Substitutions in a nanobody against a Priestia megaterium ORF6C protein

The target is an ORF6C domain-containing protein from Priestia megaterium.

Target sequence: MASMKLSIEAAEEIPVIKKEVTDLKRVFSEELTLNHGQQQSLHHEIKKRVESLIEDYQESGFTKQRMYSEIHKNLRRAFSAPKYIFVKRRDYQDAIAWVKAWRPLL

Starting nanobody, numbered sequentially rather than by an antibody scheme: QVQLQESGGGLVQAGGSLRLSCAGSGRTDDIKAMAWFRQAPGKEREFVSSITVFRGITVYRDSVKGRFTIARDNAANAVYLQMNSLKPEDTAVYYCAALDDGYDFDYWGQGTQVTVSS

In silico complex, binder last:
């Protein structure tokens, strides 16, 4: 009787533990940052965007270095990330669109 | 192609509020971001605010932060600009713009006039 009762209690806890593990996995995936491929793609798009704008801002005296400084500063603020590699994975598609839309605000 | 139509402009006294709307129609499935720009007489068109379409990442020019709010209707390809605490300096034609898969905003509305009297 006591052994069977303990076996029933253990079987009832497995679904609860499985649900808790699934919930933790979901929370961790929502906090994940860009994977290596996404970091490389975002970095590539930043470079491509800045270089596509150089001629447009050449007459303003806006240097390539200043443009890189500004886009990175603006990105960190927009995505609440200390560096572009720490952008949340869930925000990847928006980060790409944001870069493609970016212009110096100065 | 994508067509954008603004509405909600008008005349308002300083300190007042207006809400601009922009409705998108046509081939809107590829739109990745929407934005508001404005152009005052004798000045170049300037960025006001933008929002990305997936998770709604917003950007504001510094002079409108805290006064203007951009929002998107998830059920429609519509974007709104709530403008509070309006100043005469906000007087301009306001343009809605959209970004597809390319670089920069390629689709533009006709504009709606906002006039803020002192």
């Amino acid at each position: 009787m006591a052994s069977m009762k303990l076996s029933i209690e253990a079987a009832e806890e497995i679904p609860v533990i499985k649900k808790e593990v699934t919930d933790l996995k979901r929370v961790f995936s929502e906090e994940l940052t860009l994977n290596h491929g996404q970091q490389q793609s975002l970095h590539h798009e930043i470079k491509k965007r800045v270089e596509s704008l150089i001629e447009d801002y050449q007459e303003s005296g806006f240097t390539k270095q200043r443009m890189y400084s500004e886009i990175h500063k603006n990105l960190r603020r927009a995505f609440s990330a200390p560096k572009y590699i720490f952008v949340k994975r869930r925000d990847y598609q928006d980060a790409i669109a944001w870069v493609k839309a970016w212009r110096p605000l100065l | 192609q994508v067509q954008l139509q603004e509405s909600g402009g008008g005349l308002v006294q300083a300190g007042g509020s207006l809400r601009l709307s922009c409705a998108g129609s046509g081939r809107t499935d590829d739109i990745k971001a929407m934005a508001w720009f404005r152009q005052a007489p004798g000045k170049e068109r300037e960025f006001v605010s933008s929002i990305t379409v997936f998770r709604g990442i917003t950007v504001y020019r510094d002079s409108v932060k805290g006064r203007f709010t951009i929002a998107r209707d998830n059920a429609a390809n519509a974007v709104y600009l709530q403008m509070n605490s309006l100043k005469p300096e906000d007087t301009a034609v306001y343009y809605c713009a959209a970004l597809d898969d390319g670089y920069d905003f390629d689709y533009w509305g006709q504009g709606t006039q906002v006039t803020v009297s002192s």

Nothing here is measured in a lab: the structures are computed, and each effect is judged by a prediction model's score for the interface.

The starting nanobody serves as the reference. The first design makes Ile57→Leu in CDR2, where isoleucine rests against the target's Ala78, Phe79 and Asp94. The result is a large predicted loss, and the model cannot place the nanobody reliably. Leucine is equally large but branches farther from the backbone, so shape probably matters here as well as hydrophobicity.

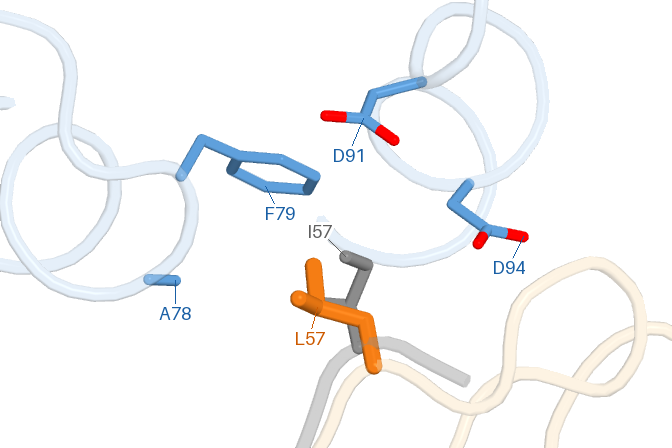
Ile57→Leu beside the target's Ala78, Phe79, Asp91 and Asp94, with the old side chain gray, the new one orange and target residues blue. Only one of the repeated predictions is pictured each time, with dashes for its possible hydrogen bonds; the discussion ignores those that don't recur across predictions.

Leu99→Phe changes a CDR3 residue that lies against the target's Ala97. This is predicted to diminish binding sharply, leaving no dependable model of the complex. A rigid ring may fit poorly where the more flexible leucine sits.

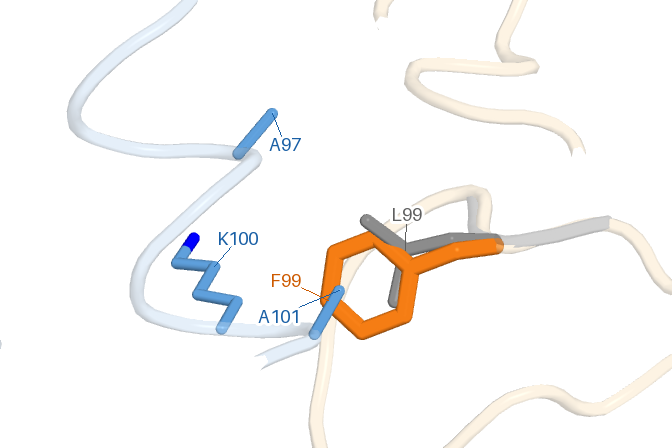
Leu99→Phe laid onto the reference pose, with the target's Ala97, Lys100 and Ala101.

Lys32→Ile/Ile57→Val pairs a CDR1 position that grazes the target's Ala97 with the CDR2 contact to its Ala78, Phe79 and Asp94. The design is far inferior by the score, and its placement is uncertain. Valine may be too short to fill the space of isoleucine, but removing the lysine could also be responsible.

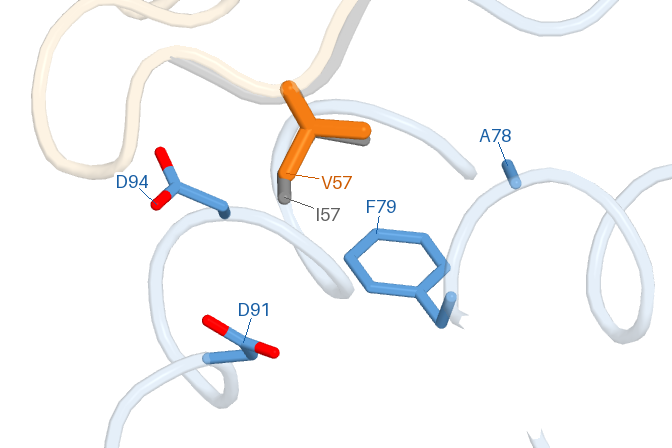
Ile57→Val laid onto the reference pose, with the target's Ala78, Phe79, Asp91 and Asp94.

Leu99→Gly removes the side chain that meets the target's Ala97. A large predicted loss follows, with no trustworthy pose. Glycine offers no side-chain packing and may also loosen CDR3.

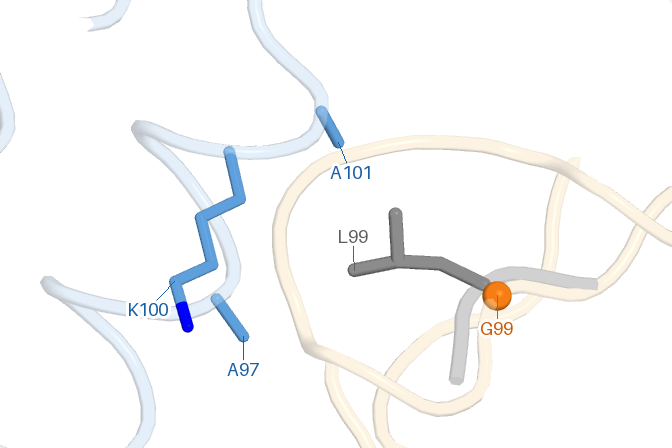
Leu99→Gly laid onto the reference pose, with the target's Ala97, Lys100 and Ala101.

Leu99→Tyr puts a hydroxyl-bearing ring at the same contact with the target's Ala97. It is predicted to diminish binding greatly, and the docking is again unreliable. With two rings and glycine all faring badly, the position seems to prefer a medium-sized aliphatic side chain.

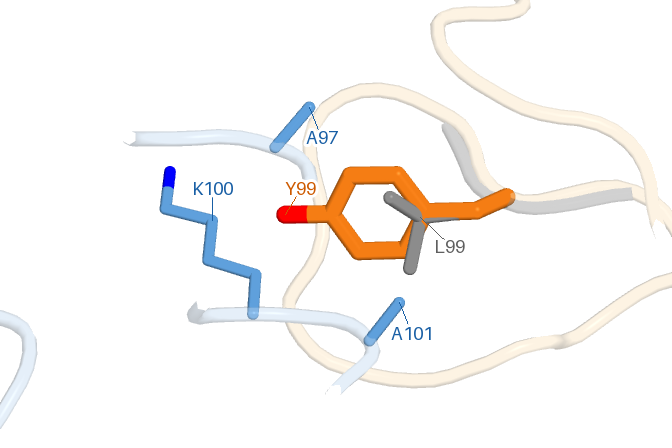
Leu99→Tyr laid onto the reference pose, with the target's Ala97, Lys100 and Ala101.

Phe54→Ile alters a CDR2 residue that packs against the target's Asp94 and makes a backbone hydrogen bond to it. The substitution is predicted to boost binding, and this design becomes the reference. Isoleucine keeps both interactions and also reaches the target's Gln93, suggesting that a compact, branched side chain settles better against this helix.

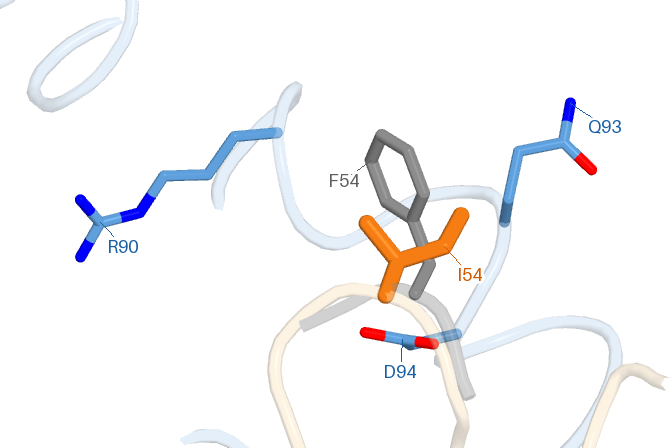
Phe54→Ile with the target's Arg90, Gln93 and Asp94.

Next comes Arg55→Lys/Asp101→Trp. In CDR2, Arg55 forms a salt bridge with the target's Asp91 and a backbone hydrogen bond to Asp94, while lying against the like-charged Arg90. In CDR3, Asp101 makes a backbone hydrogen bond to the target's Lys100. The pair gives a large predicted loss and no reliable complex. Lysine may not reproduce arginine's reach and hydrogen bonding, or tryptophan may be too bulky; the two effects cannot be separated.

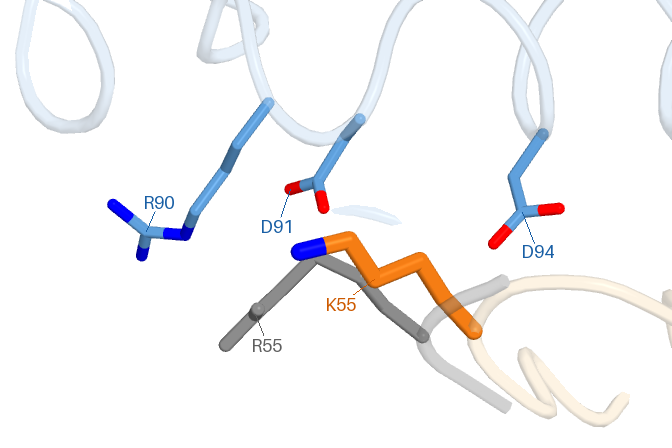
Arg55→Lys with the target's Arg90, Asp91 and Asp94.

Asp101→Glu lengthens the acidic residue bonded to the target's Lys100. Predicted binding is essentially unchanged, so the reference keeps aspartate. The backbone hydrogen bond survives, which may explain why an extra methylene is tolerated, although the nanobody's Leu99 no longer packs against the target's Ala97.

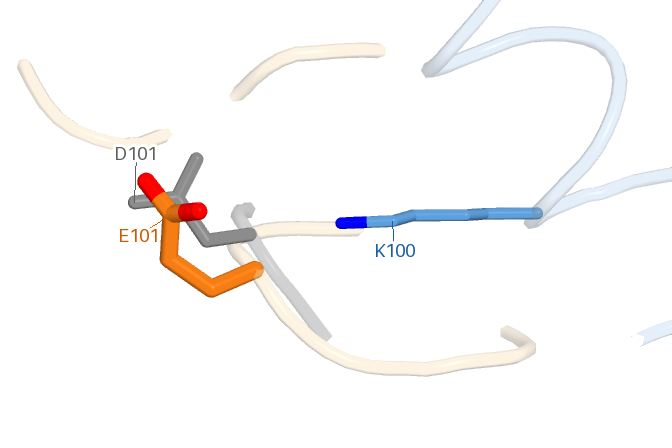
Asp101→Glu with the target's Lys100.

Gly56→Ile adds a side chain at a CDR2 position that only brushes the target's Asp94. By the score this design is far inferior, and it has no well-defined pose. So faint a contact does not explain the result, though branching next to the backbone might strain the loop.

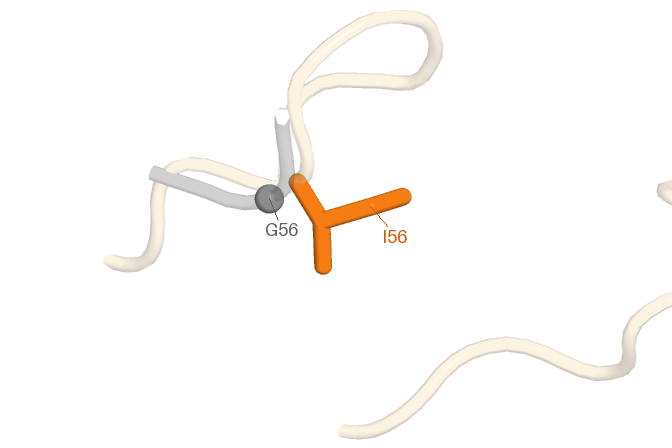
Gly56→Ile, with no target residue close enough to be drawn.

Arg55→Tyr/Asp101→Glu changes both the salt-bridge partner of the target's Asp91 and the residue bonded to its Lys100. The predicted loss is large, and the model finds no convincing placement. Because Asp101→Glu alone is neutral, tyrosine is the likely cause: it has no positive charge to pair with the target's Asp91.

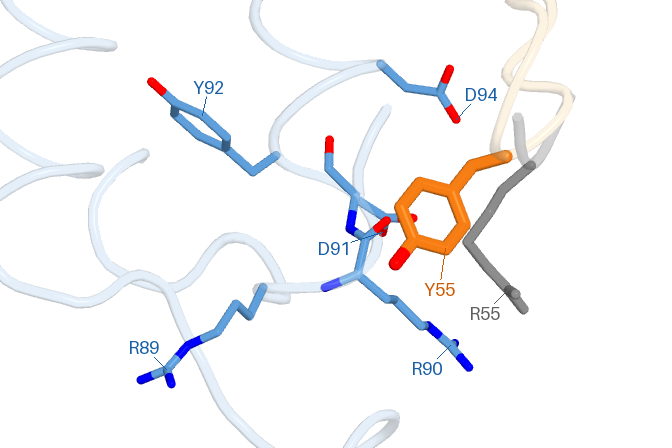
Arg55→Tyr laid onto the reference pose, with target residues including Arg90, Asp91 and Asp94.

Phe105→Ile replaces a CDR3 ring that rests on the target's Ala101. This is predicted to diminish binding severely, with the complex left uncertain. Alanine's small side chain may leave room that a broad ring covers better than isoleucine can.

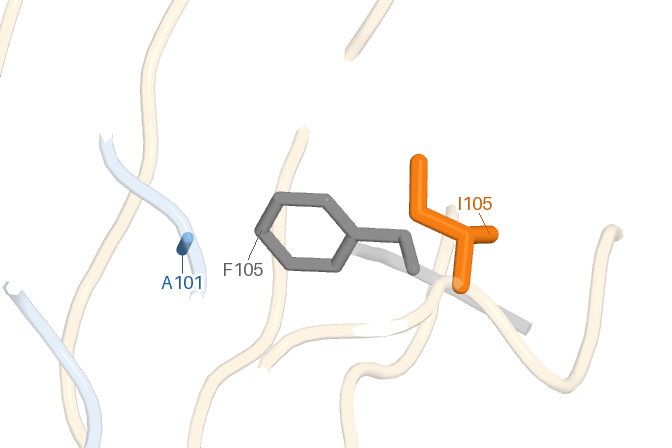
Phe105→Ile laid onto the reference pose, with the target's Ala101.

Ala33→Val/Gly56→Trp enlarges a CDR1 residue with no consistent target contact, along with the glycine at the edge of the target's Asp94. The design is superior by the score and becomes the reference. Val33 now packs against the target's Ala97 and Ala101, while Trp56 still only skims Asp94. The nanobody's Lys32 gains packing on the target's Ala97 as Leu99 loses it, and its Asp104 gains packing on the target's Arg49. Valine filling space over two alanines is a plausible reason, but neither substitution is tested alone. Position 56 evidently can hold a large side chain, at least in this pairing.

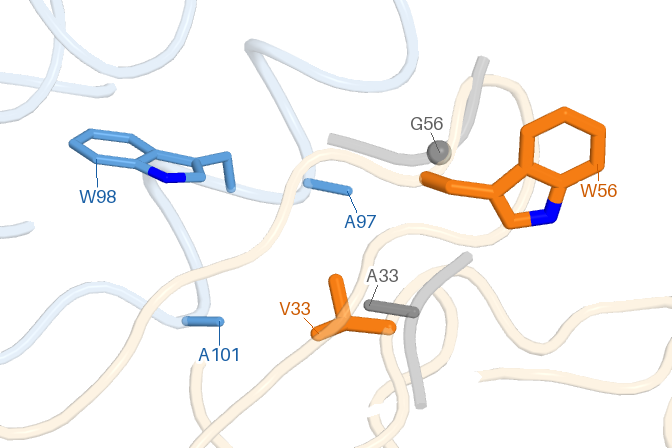
Ala33→Val/Gly56→Trp with the target's Ala97, Trp98 and Ala101.

Thr52→Ser trims a CDR2 residue that both hydrogen-bonds to the target's Asp94 and packs against it. The outcome is a large predicted loss, without a dependable pose. Serine retains the hydroxyl, so threonine's methyl group probably supplies packing or holds that hydroxyl in position.

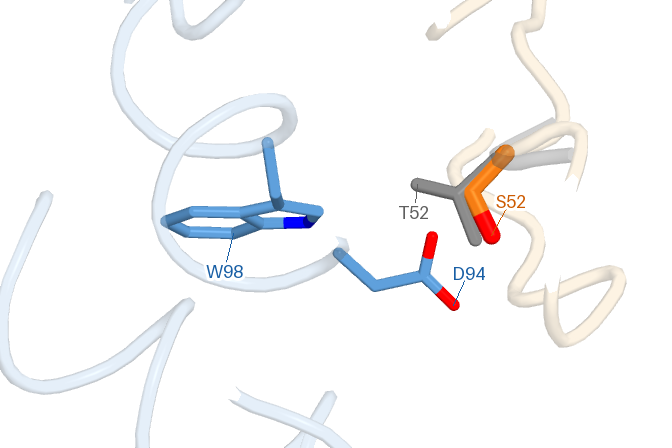
Thr52→Ser laid onto the reference pose, with the target's Asp94 and Trp98.

Val53→Thr introduces a hydroxyl at a CDR2 position in marginal contact with the target's Asp94. The design is level with the reference by the score and is not carried forward. Threonine remains peripheral, while the nanobody's Ile57 picks up packing on the target's Asp94. Similar shape and little contact probably make the exchange harmless.

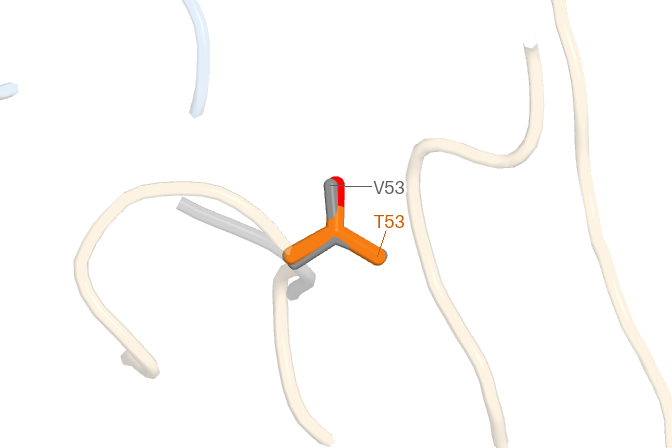
Val53→Thr, with no target residue close enough to be drawn.

Asp106→Lys reverses the charge of a CDR3 residue that makes no lasting contact with the target. It yields a predicted gain and becomes the reference. Lysine makes no lasting contact either, and the nanobody's Asp104 loses its packing on the target's Arg49 while keeping their salt bridge. The contacts do not account for the gain.

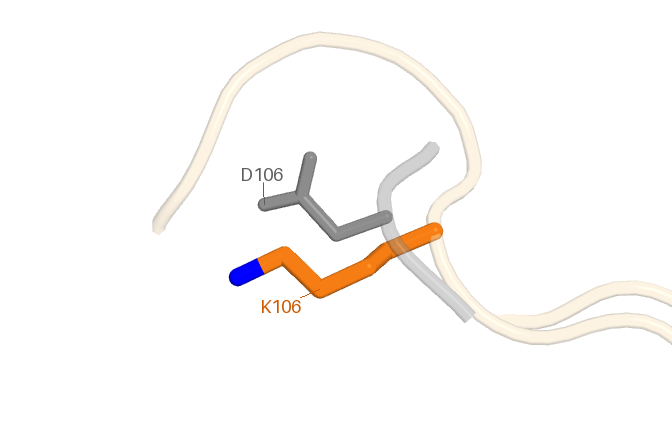
Asp106→Lys, with no target residue close enough to be drawn.

Phe105→Val puts a small, branched side chain in place of the ring on the target's Ala101. It is far inferior by the score and cannot be docked with confidence. Together with the isoleucine result, this suggests a need for the ring's size or flatness.

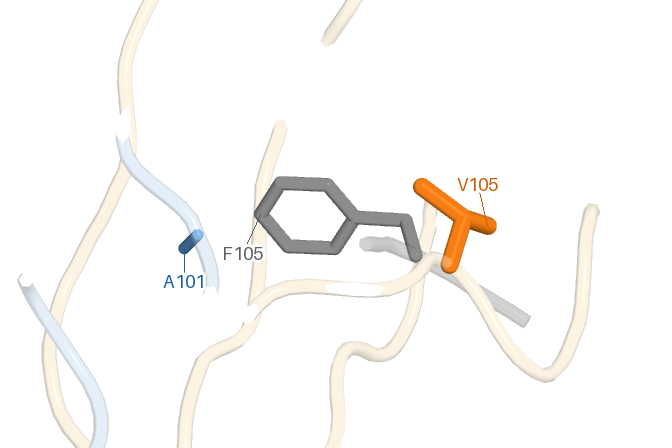
Phe105→Val laid onto the reference pose, with the target's Ala101.

The best design overall carries Ala33→Val/Phe54→Ile/Gly56→Trp/Asp106→Lys. It shows a large predicted gain over the starting nanobody, although its modelled interface is only moderately confident.

Final sequence: QVQLQESGGGLVQAGGSLRLSCAGSGRTDDIKVMAWFRQAPGKEREFVSSITVIRWITVYRDSVKGRFTIARDNAANAVYLQMNSLKPEDTAVYYCAALDDGYDFKYWGQGTQVTVSS

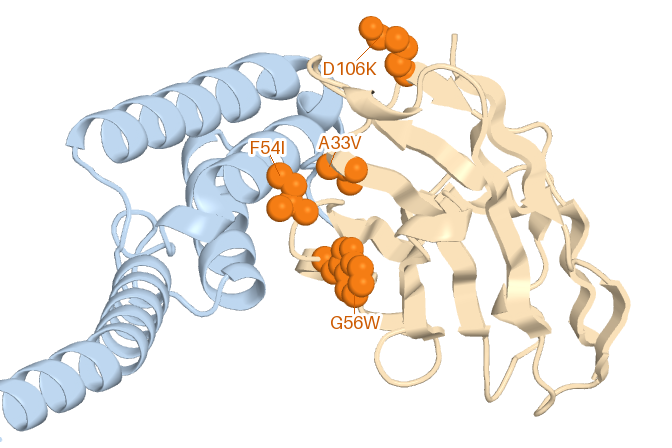
The whole final complex, with the target pale blue, the nanobody pale orange and the side chains that differ from the start as orange spheres.

The predictions favor a closely fitted CDR2 around the target's Asp94: threonine at 52 for a hydrogen bond and packing, isoleucine at 54 reaching the target's Gln93, arginine at 55 pairing with its Asp91, and isoleucine at 57 against its Ala78 and Phe79. Around the target's Ala97 and Ala101, they favor hydrophobic side chains of particular sizes: leucine at 99, which ends up against the target's Lys100 and Ala101, phenylalanine at 105, and valine at 33, tested only with Trp56. Lysine at 106 is favored for reasons that remain unclear.

Other modelled contacts go untested. The nanobody's Tyr103 hydrogen-bonds to the target's Glu45 and Lys48, its Asp104 forms salt bridges with the target's Arg49 and Arg103, and its Phe47 and Val59 pack against the target's Leu105 and Trp98, respectively.

The predictions tolerate threonine at 53 and glutamate at 101, but argue against rings or glycine at 99, smaller branched residues at 105, isoleucine at 56 and probably tyrosine at 55. At closely fitted positions, even substitutions as mild as Thr52→Ser and Ile57→Leu bring large predicted losses.